Reading an antibody interface with a HicA family toxin

The antibody Fv studied here covers a surface formed by strands and a neighbouring helix on its target, an addiction module toxin of the HicA family. The strands display several arginines among acidic, polar and hydrophobic side chains. Plausible as they may look, all the structures and binding effects that follow are computed predictions, with no measurement behind them.

Target sequence: MRLPRDVNGEEAVRALLRLGFSDLRQTGSHRIMRKEGRTVVVPMHRPIKPGTLKGLIEQSGVSLDDFLREL

Starting Fv: VH: EVQLVQSGAEVKKPGASVKVSCKASGYTFTDDNIHWVRQAPGQGLEWIGGIYPRYDSPIYRRKFQGRVTMTADTSTSTVYMELSSLRSEDTAVYYCARFHGDAFDYWGQGTLVTVSS VL: DVQVTQSPSSLSASVGDRVTITCRSSQSVEEILGKTLLSWYLHKPGKAPQLLIYEASNRASGVPDRFSGSGSGTDFTLTISSLQPEDFATYYCMQDEGDNYTFGQGTKVEIK

Backbone model:
């Protein structure tokens, strides 16, 4: 399995912080994070649906390996 | 009822530092960012920076980078703003404000900081 | 840096007047999840600022319906449909860029 099934929104936020993203604000149930012009919308679900997790990693421009390393 | 209560007025000399506190109540402290906004005499509102207390994660206006530090203490539900190397133009009323729902919805009462010889 | 300019800088009006204040940004105001990141505040001397309008057009809780916000892109408007004695104050718009927040210079509304 390449994508984990049990990543919470908070864990994704922490991983992205370690990867150099800034946590800007919350809009609804989503945290808005940004690095060098890339915006990532993280749903604060427990857990994030796997398809949604794949999408936010793609938005981030970070490799899956780098993201998983920072979980 | 959401409340933000700030520490009292300060008088400082140029070159000193000031640390203003903002104690939050009436909501889950770690859910929302708290920001700082100031108003110098005869001037408009100026954003200084903000902090997300859950991760102690600040952002600062570029003009203040290197002179301002924001921290959060979740055990007391309190945010601090420290501004160093004070100048006379830093004389202002300093407000903390909660960022919720895409706006600053609750504000502290303000803290006057006076920088004079 | 984003520049946010309000018009007019000041105005004199009577109770009952319709007042319109404009806010223009040098850069288009960002939309995130369909929400336009511009807000309006009221500020009286000796008091903290008070939120009036969020997301360009939504009234904050407890704000009277005589206040309305509109606009998109770079141009926004706050309208007070019938000015009341408690509405004499300075009004600010604010553009939210996520990692930077820019207030307009303010519009002072005074009794004629």
């Amino acid at each position: 399995m390449r994508l984990p099934r049990d990543v919470n929104g908070e864990e994704a936020v922490r991983a992205l912080l370690r990867l150099g993203f800034s946590d800007l604000r919350q809009t609804g149930s989503h945290r808005i994070m940004r690095k060098e012009g890339r915006t990532v919308v993280v749903p604060m679900h427990r857990p994030i649906k796997p398809g949604t997790l794949k999408g936010l990693i793609e938005q981030s421009g970070v490799s899956l390996d780098d993201f998983l390393r920072e979980l | 009822e959401v409340q933000l209560v700030q520490s009292g007025a300060e008088v400082k000399k140029p070159g000193a530092s000031v640390k203003v506190s903002c104690k939050a109540s009436g909501y889950t402290f770690t859910d929302d960012n708290i920001h700082w906004v100031r108003q110098a005499p005869g001037q408009g509102l100026e954003w200084i920076g903000g902090i997300y207390p859950r991760y102690d994660s600040p952002i600062y206006r570029r003009k203040f980078q290197g002179r301002v530090t924001m921290t959060a203490d979740t055990s007391t539900s309190t945010v601090y703003m420290e501004l160093s190397s004070l100048r006379s133009e830093d004389t202002a009323v300093y407000y903390c404000a909660r960022f919720h729902g895409d706006a600053f919805d609750y504000w502290g009462q303000g803290t006057l900081v006076t920088v004079s010889s | 840096d984003v520049q946010v300019t309000q018009s007019p800088s000041s105005l004199s009006a009577s109770v009952g007047d319709r007042v319109t204040i404009t806010c223009r940004s040098s850069q288009s105001v960002e939309e995130i999840l369909g929400k336009t990141l511009l807000s309006w505040y009221l500020h009286k001397p000796g008091k903290a600022p008070q939120l009036l309008i969020y997301e360009a057009s939504n009234r904050a809780s407890g704000v009277p319906d005589r206040f309305s916000g509109s606009g998109s892109g770079t141009d926004f408007t706050l309208t007070i449909s019938s000015l009341q004695p408690e509405d004499f104050a300075t009004y600010y718009c604010m553009q939210d860029e996520g990692d930077n927040y820019t207030f307009g210079q303010g519009t002072k509304v005074e009794i004629k």

Residues are numbered sequentially along each chain, not by an antibody scheme. Each mutant is built from and compared with the reference, the best design so far, which is initially the starting Fv.

1. What does lengthening an acidic side chain with light-chain D96E do? The mutant ranks about the same, and the reference stays. Asp96, in CDR-L3, forms a salt bridge with target Arg25, while glutamate reaches both Arg25 and Arg34. A backbone hydrogen bond to target Arg34 shifts from light-chain Glu97 to Gly98, and heavy-chain Tyr55 and Asp102 lose hydrogen bonds, which may offset the added bridge.

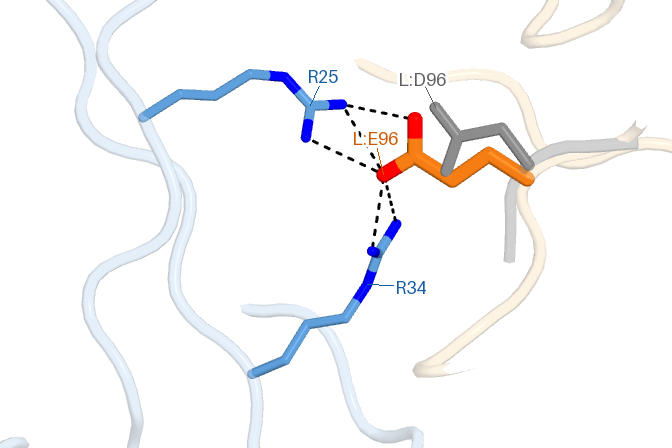
Light-chain D96E beside target Arg25 and Arg34, with the old binder laid onto the new pose, the old side chain gray, the new one orange and target residues blue. In every panel, a dashed line is a polar contact in that particular model; a bond that most other predictions lack is treated as absent in the text.

2. Can arginine replace an aromatic ring, as in heavy-chain F99R? The result is a predicted loss. Phe99, in CDR-H3, rests against target Arg25, so the mutation probably brings positive charges together. The mutant cannot be placed reliably on the target, leaving its new contacts unknown.

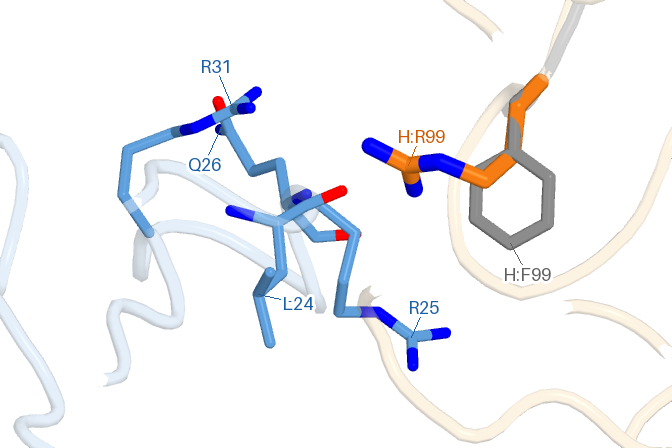
Heavy-chain F99R laid onto the earlier design's pose, with target Leu24, Arg25, Gln26 and Arg31.

3. How does an acid near the same arginine fare, with light-chain L37E? It ranks lower. Leu37, in CDR-L1, lies against target Arg25, and no dependable binding geometry emerges for glutamate. Arginine has a hydrocarbon stem as well as a charged tip, and nonpolar contact may be what this position supplies.

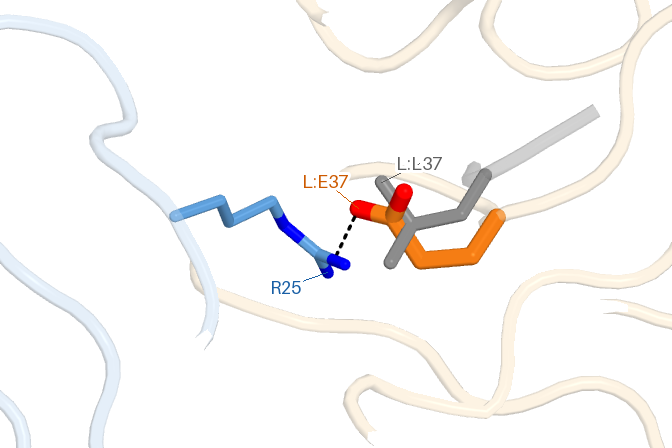
Light-chain L37E next to target Arg25.

4. What happens when heavy-chain Y55V shrinks a side chain facing the helix? The modelled interaction is essentially unchanged, so Tyr55 stays. This CDR-H2 tyrosine hydrogen-bonds to the backbone of target Glu10 and leans on Val13, Arg14 and Leu17. Valine loses the bond but keeps that packing, which may be the more useful part. Light-chain Leu33 also parts from target His30.

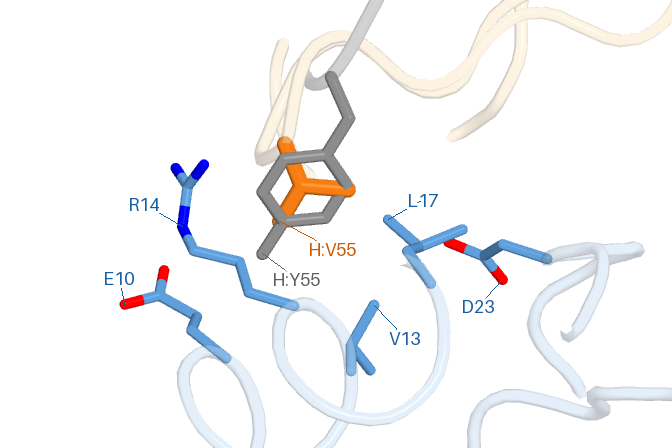
Heavy-chain Y55V with target Glu10, Val13, Arg14, Leu17 and Asp23.

5. What about a shorter acid, light-chain L37D? The predicted loss is large, and the bound arrangement is uncertain. Both acids now rank below leucine, which suggests that an opposite charge here cannot replace nonpolar packing against target Arg25. Aspartate, with less hydrocarbon than glutamate, may preserve even less of it.

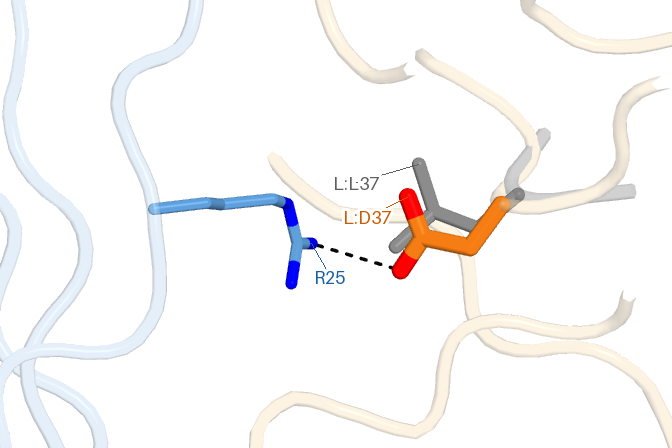
Light-chain D37, introduced by L37D, beside target Arg25.

6. Does adding a ring with light-chain D99Y make a difference? The ranking hardly moves, and the mutation is not kept. Asp99, in CDR-L3, only grazes target Leu24, whereas tyrosine settles against Leu24 and Arg34. Heavy-chain Asp31 also gains a backbone hydrogen bond to target Arg31. The contacts do not explain why these additions bring no predicted gain.

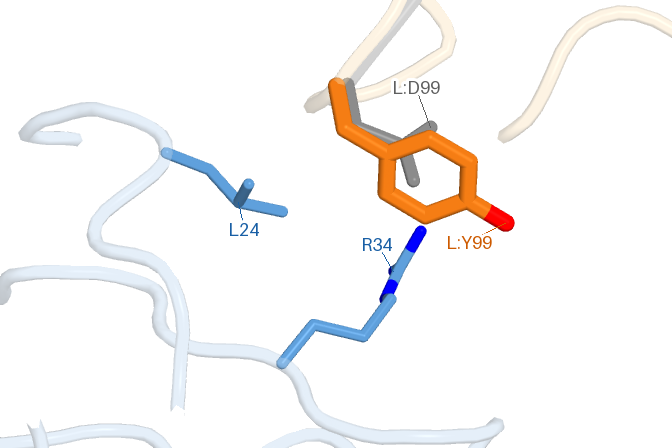
Light-chain D99Y with target Leu24 and Arg34.

7. How does trading a charge for a ring work out in light-chain K35F? The modelled interaction gets weaker. Lys35, in CDR-L1, sits against target Thr27, but the mutant has no trustworthy placement. A rigid hydrophobic ring may suit this small polar neighbour less well than flexible lysine does.

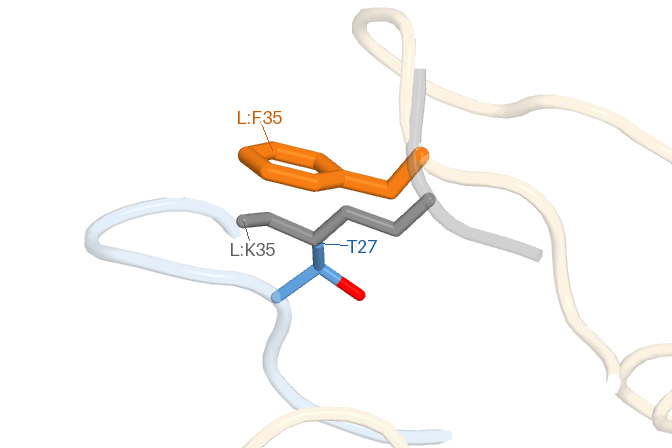
Light-chain K35F near target Thr27.

8. What follows when heavy-chain S57R puts a long side chain in CDR-H2? The mutant ranks far lower. Ser57 only brushes target Leu17, and where arginine would sit remains unresolved. Its bulk, or its charge near a helix that already bears arginines, could be responsible.

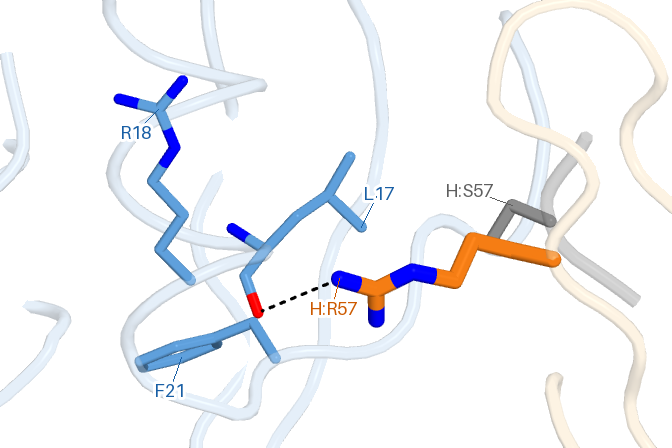
Heavy-chain S57R with target Leu17, Arg18 and Phe21.

9. What comes of exchanging one hydrophobic residue for another in heavy-chain F99L? It brings a large predicted gain and becomes the reference. Leucine, like phenylalanine, lies against target Arg25. Heavy-chain Asp31 gains a backbone hydrogen bond to target Arg31, heavy-chain Asn33 bonds to target Asp23, and heavy-chain Ser57 closes onto target Leu17. Meanwhile, target Thr27 loses its contacts with heavy-chain Asp102 and light-chain Lys35, and target His30 loses light-chain Leu33. The smaller side chain may let the heavy chain seat better while staying nonpolar, as arginine does not.

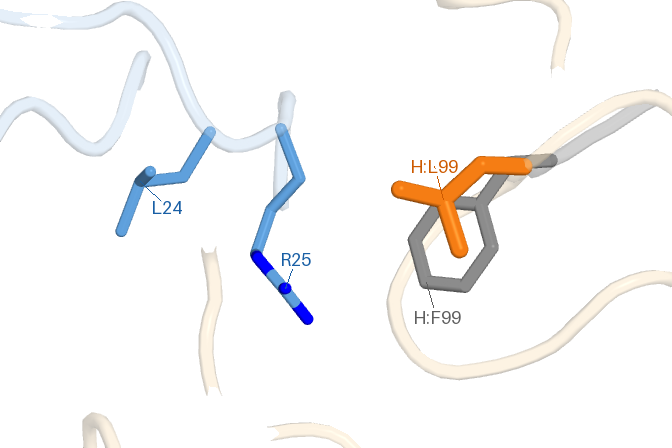
Heavy-chain F99L beside target Leu24 and Arg25.

10. How does a larger hydrophobic residue fare in heavy-chain I59F? It ranks lower than the new reference. Ile59, in CDR-H2, scarcely reaches target Ser22, while phenylalanine presses on Ser22 and Leu24. However, the bond from heavy-chain Asn33 to target Asp23 moves from side chain to backbone, and heavy-chain Arg54 leaves target Glu10. These shifts may cost more than the ring adds.

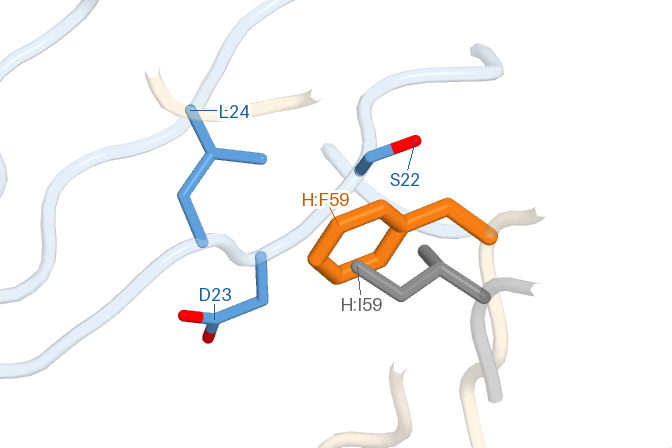
Heavy-chain I59F with target Ser22, Asp23 and Leu24.

11. What is the effect of a polar swap, heavy-chain N33T? The modelled interaction gets much weaker. In the reference, this CDR-H1 asparagine hydrogen-bonds to target Asp23, Arg31 and the backbone of Leu24. The mutant yields no reliable complex, plausibly because threonine's shorter reach and lone hydroxyl cannot reproduce the amide's network.

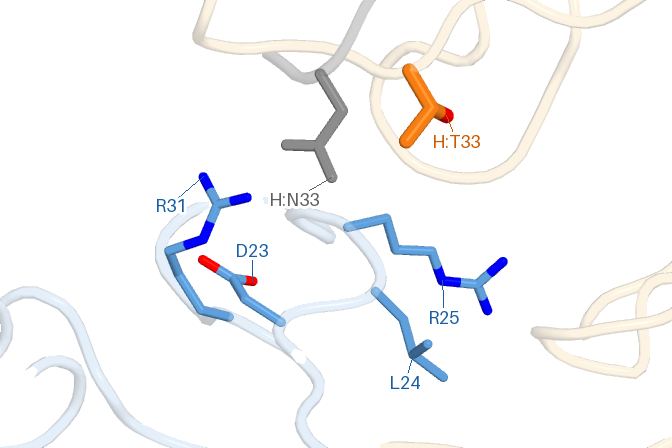
Heavy-chain N33T among target Asp23, Leu24, Arg25 and Arg31.

12. Can a broad aromatic face serve in place of an acid, as in light-chain D96W? A large predicted loss follows. The mutation removes the salt bridge to target Arg25, and tryptophan's own contacts are uncertain. Since glutamate keeps that bridge and is tolerated in the starting Fv, lost charge is a likely cause, perhaps compounded by bulk.

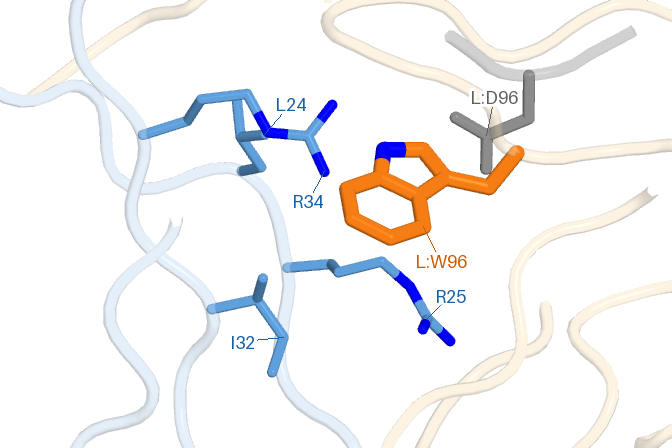
Light-chain D96W with target Leu24, Arg25, Ile32 and Arg34.

13. What does removing a charge with heavy-chain D31S do? The mutant ranks higher and becomes the reference, retaining heavy-chain F99L. Aspartate and serine at this CDR-H1 position both use their backbone to hydrogen-bond to target Arg31, so the contacts leave the gain unexplained. Serine may simply be easier to withdraw from water than an unpaired acid.

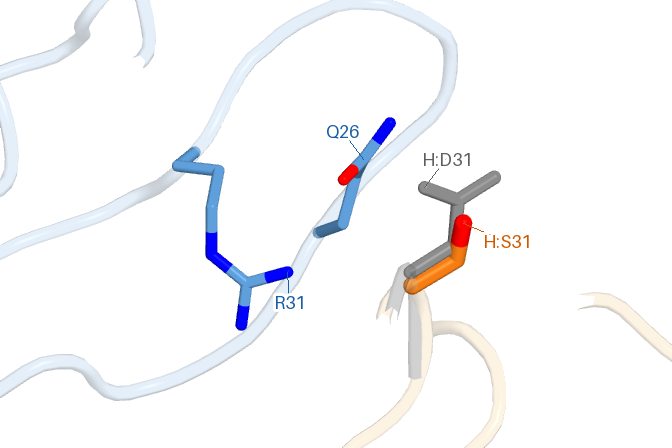
Heavy-chain D31S near target Gln26 and Arg31.

14. Where does reversing a charge with light-chain E30R lead? It ranks far lower. Glu30, in CDR-L1, forms a salt bridge with target Arg34, whereas arginine puts a positive charge close to that residue. Attraction turning into repulsion is the likely reason. The bond from heavy-chain Asn33 also slips to the backbone of target Asp23.

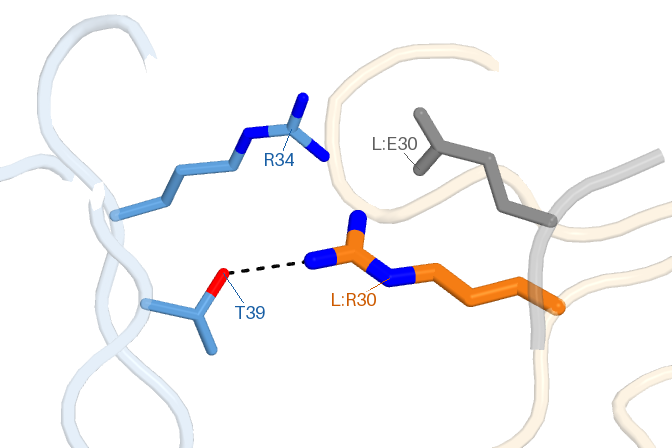
Light-chain E30R with target Arg34 and Thr39.

15. How does turning an acid into an amide play out in heavy-chain D102N? The modelled interaction gets stronger, and the mutation is kept. The salt bridge from CDR-H3 Asp102 to target Arg25 becomes a hydrogen bond from asparagine. Light-chain Asp96 already pairs with that arginine, so a neutral partner may keep a polar contact without the cost of burying another charge.

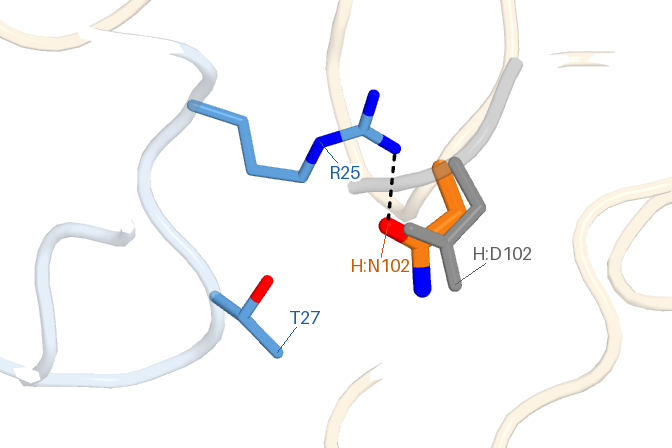
Heavy-chain D102N beside target Arg25 and Thr27.

The best design overall carries heavy-chain D31S, F99L and D102N with an unchanged light chain. It ranks far higher than the starting Fv, and its interface is predicted with confidence.

Final Fv: VH: EVQLVQSGAEVKKPGASVKVSCKASGYTFTSDNIHWVRQAPGQGLEWIGGIYPRYDSPIYRRKFQGRVTMTADTSTSTVYMELSSLRSEDTAVYYCARLHGNAFDYWGQGTLVTVSS VL: DVQVTQSPSSLSASVGDRVTITCRSSQSVEEILGKTLLSWYLHKPGKAPQLLIYEASNRASGVPDRFSGSGSGTDFTLTISSLQPEDFATYYCMQDEGDNYTFGQGTKVEIK

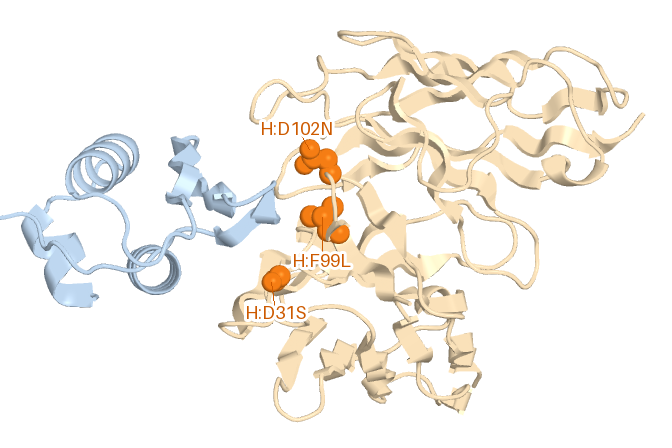
The whole final complex, with the target pale blue, the binder pale orange and the side chains changed by heavy-chain D31S, F99L and D102N as orange spheres.

The predictions favor a binder that surrounds target Arg25 with mixed chemistry: an acid at light-chain 96, neutral hydrogen-bonding partners in heavy-chain Asn102 and light-chain Tyr101, and leucine at heavy-chain 99. Leucine is also preferred to either acid at light-chain 37. Target Arg34 is matched by an acid at light-chain 30, while target Asp23, Leu24 and Arg31 suit the amide of heavy-chain Asn33, with serine nearby at heavy-chain 31. Light-chain Ile32 and Leu33 add hydrophobic packing on the strands, and heavy-chain 55 covers the helix about equally well as tyrosine or valine.

The predictions disfavor arginine at heavy-chain 57, heavy-chain 99 and light-chain 30, threonine at heavy-chain 33, and the aromatic rings tried at heavy-chain 59, light-chain 35 and light-chain 96. On this arginine-rich surface, they reward well-placed acids and side chains that fit, rather than more negative charge or more contact for its own sake.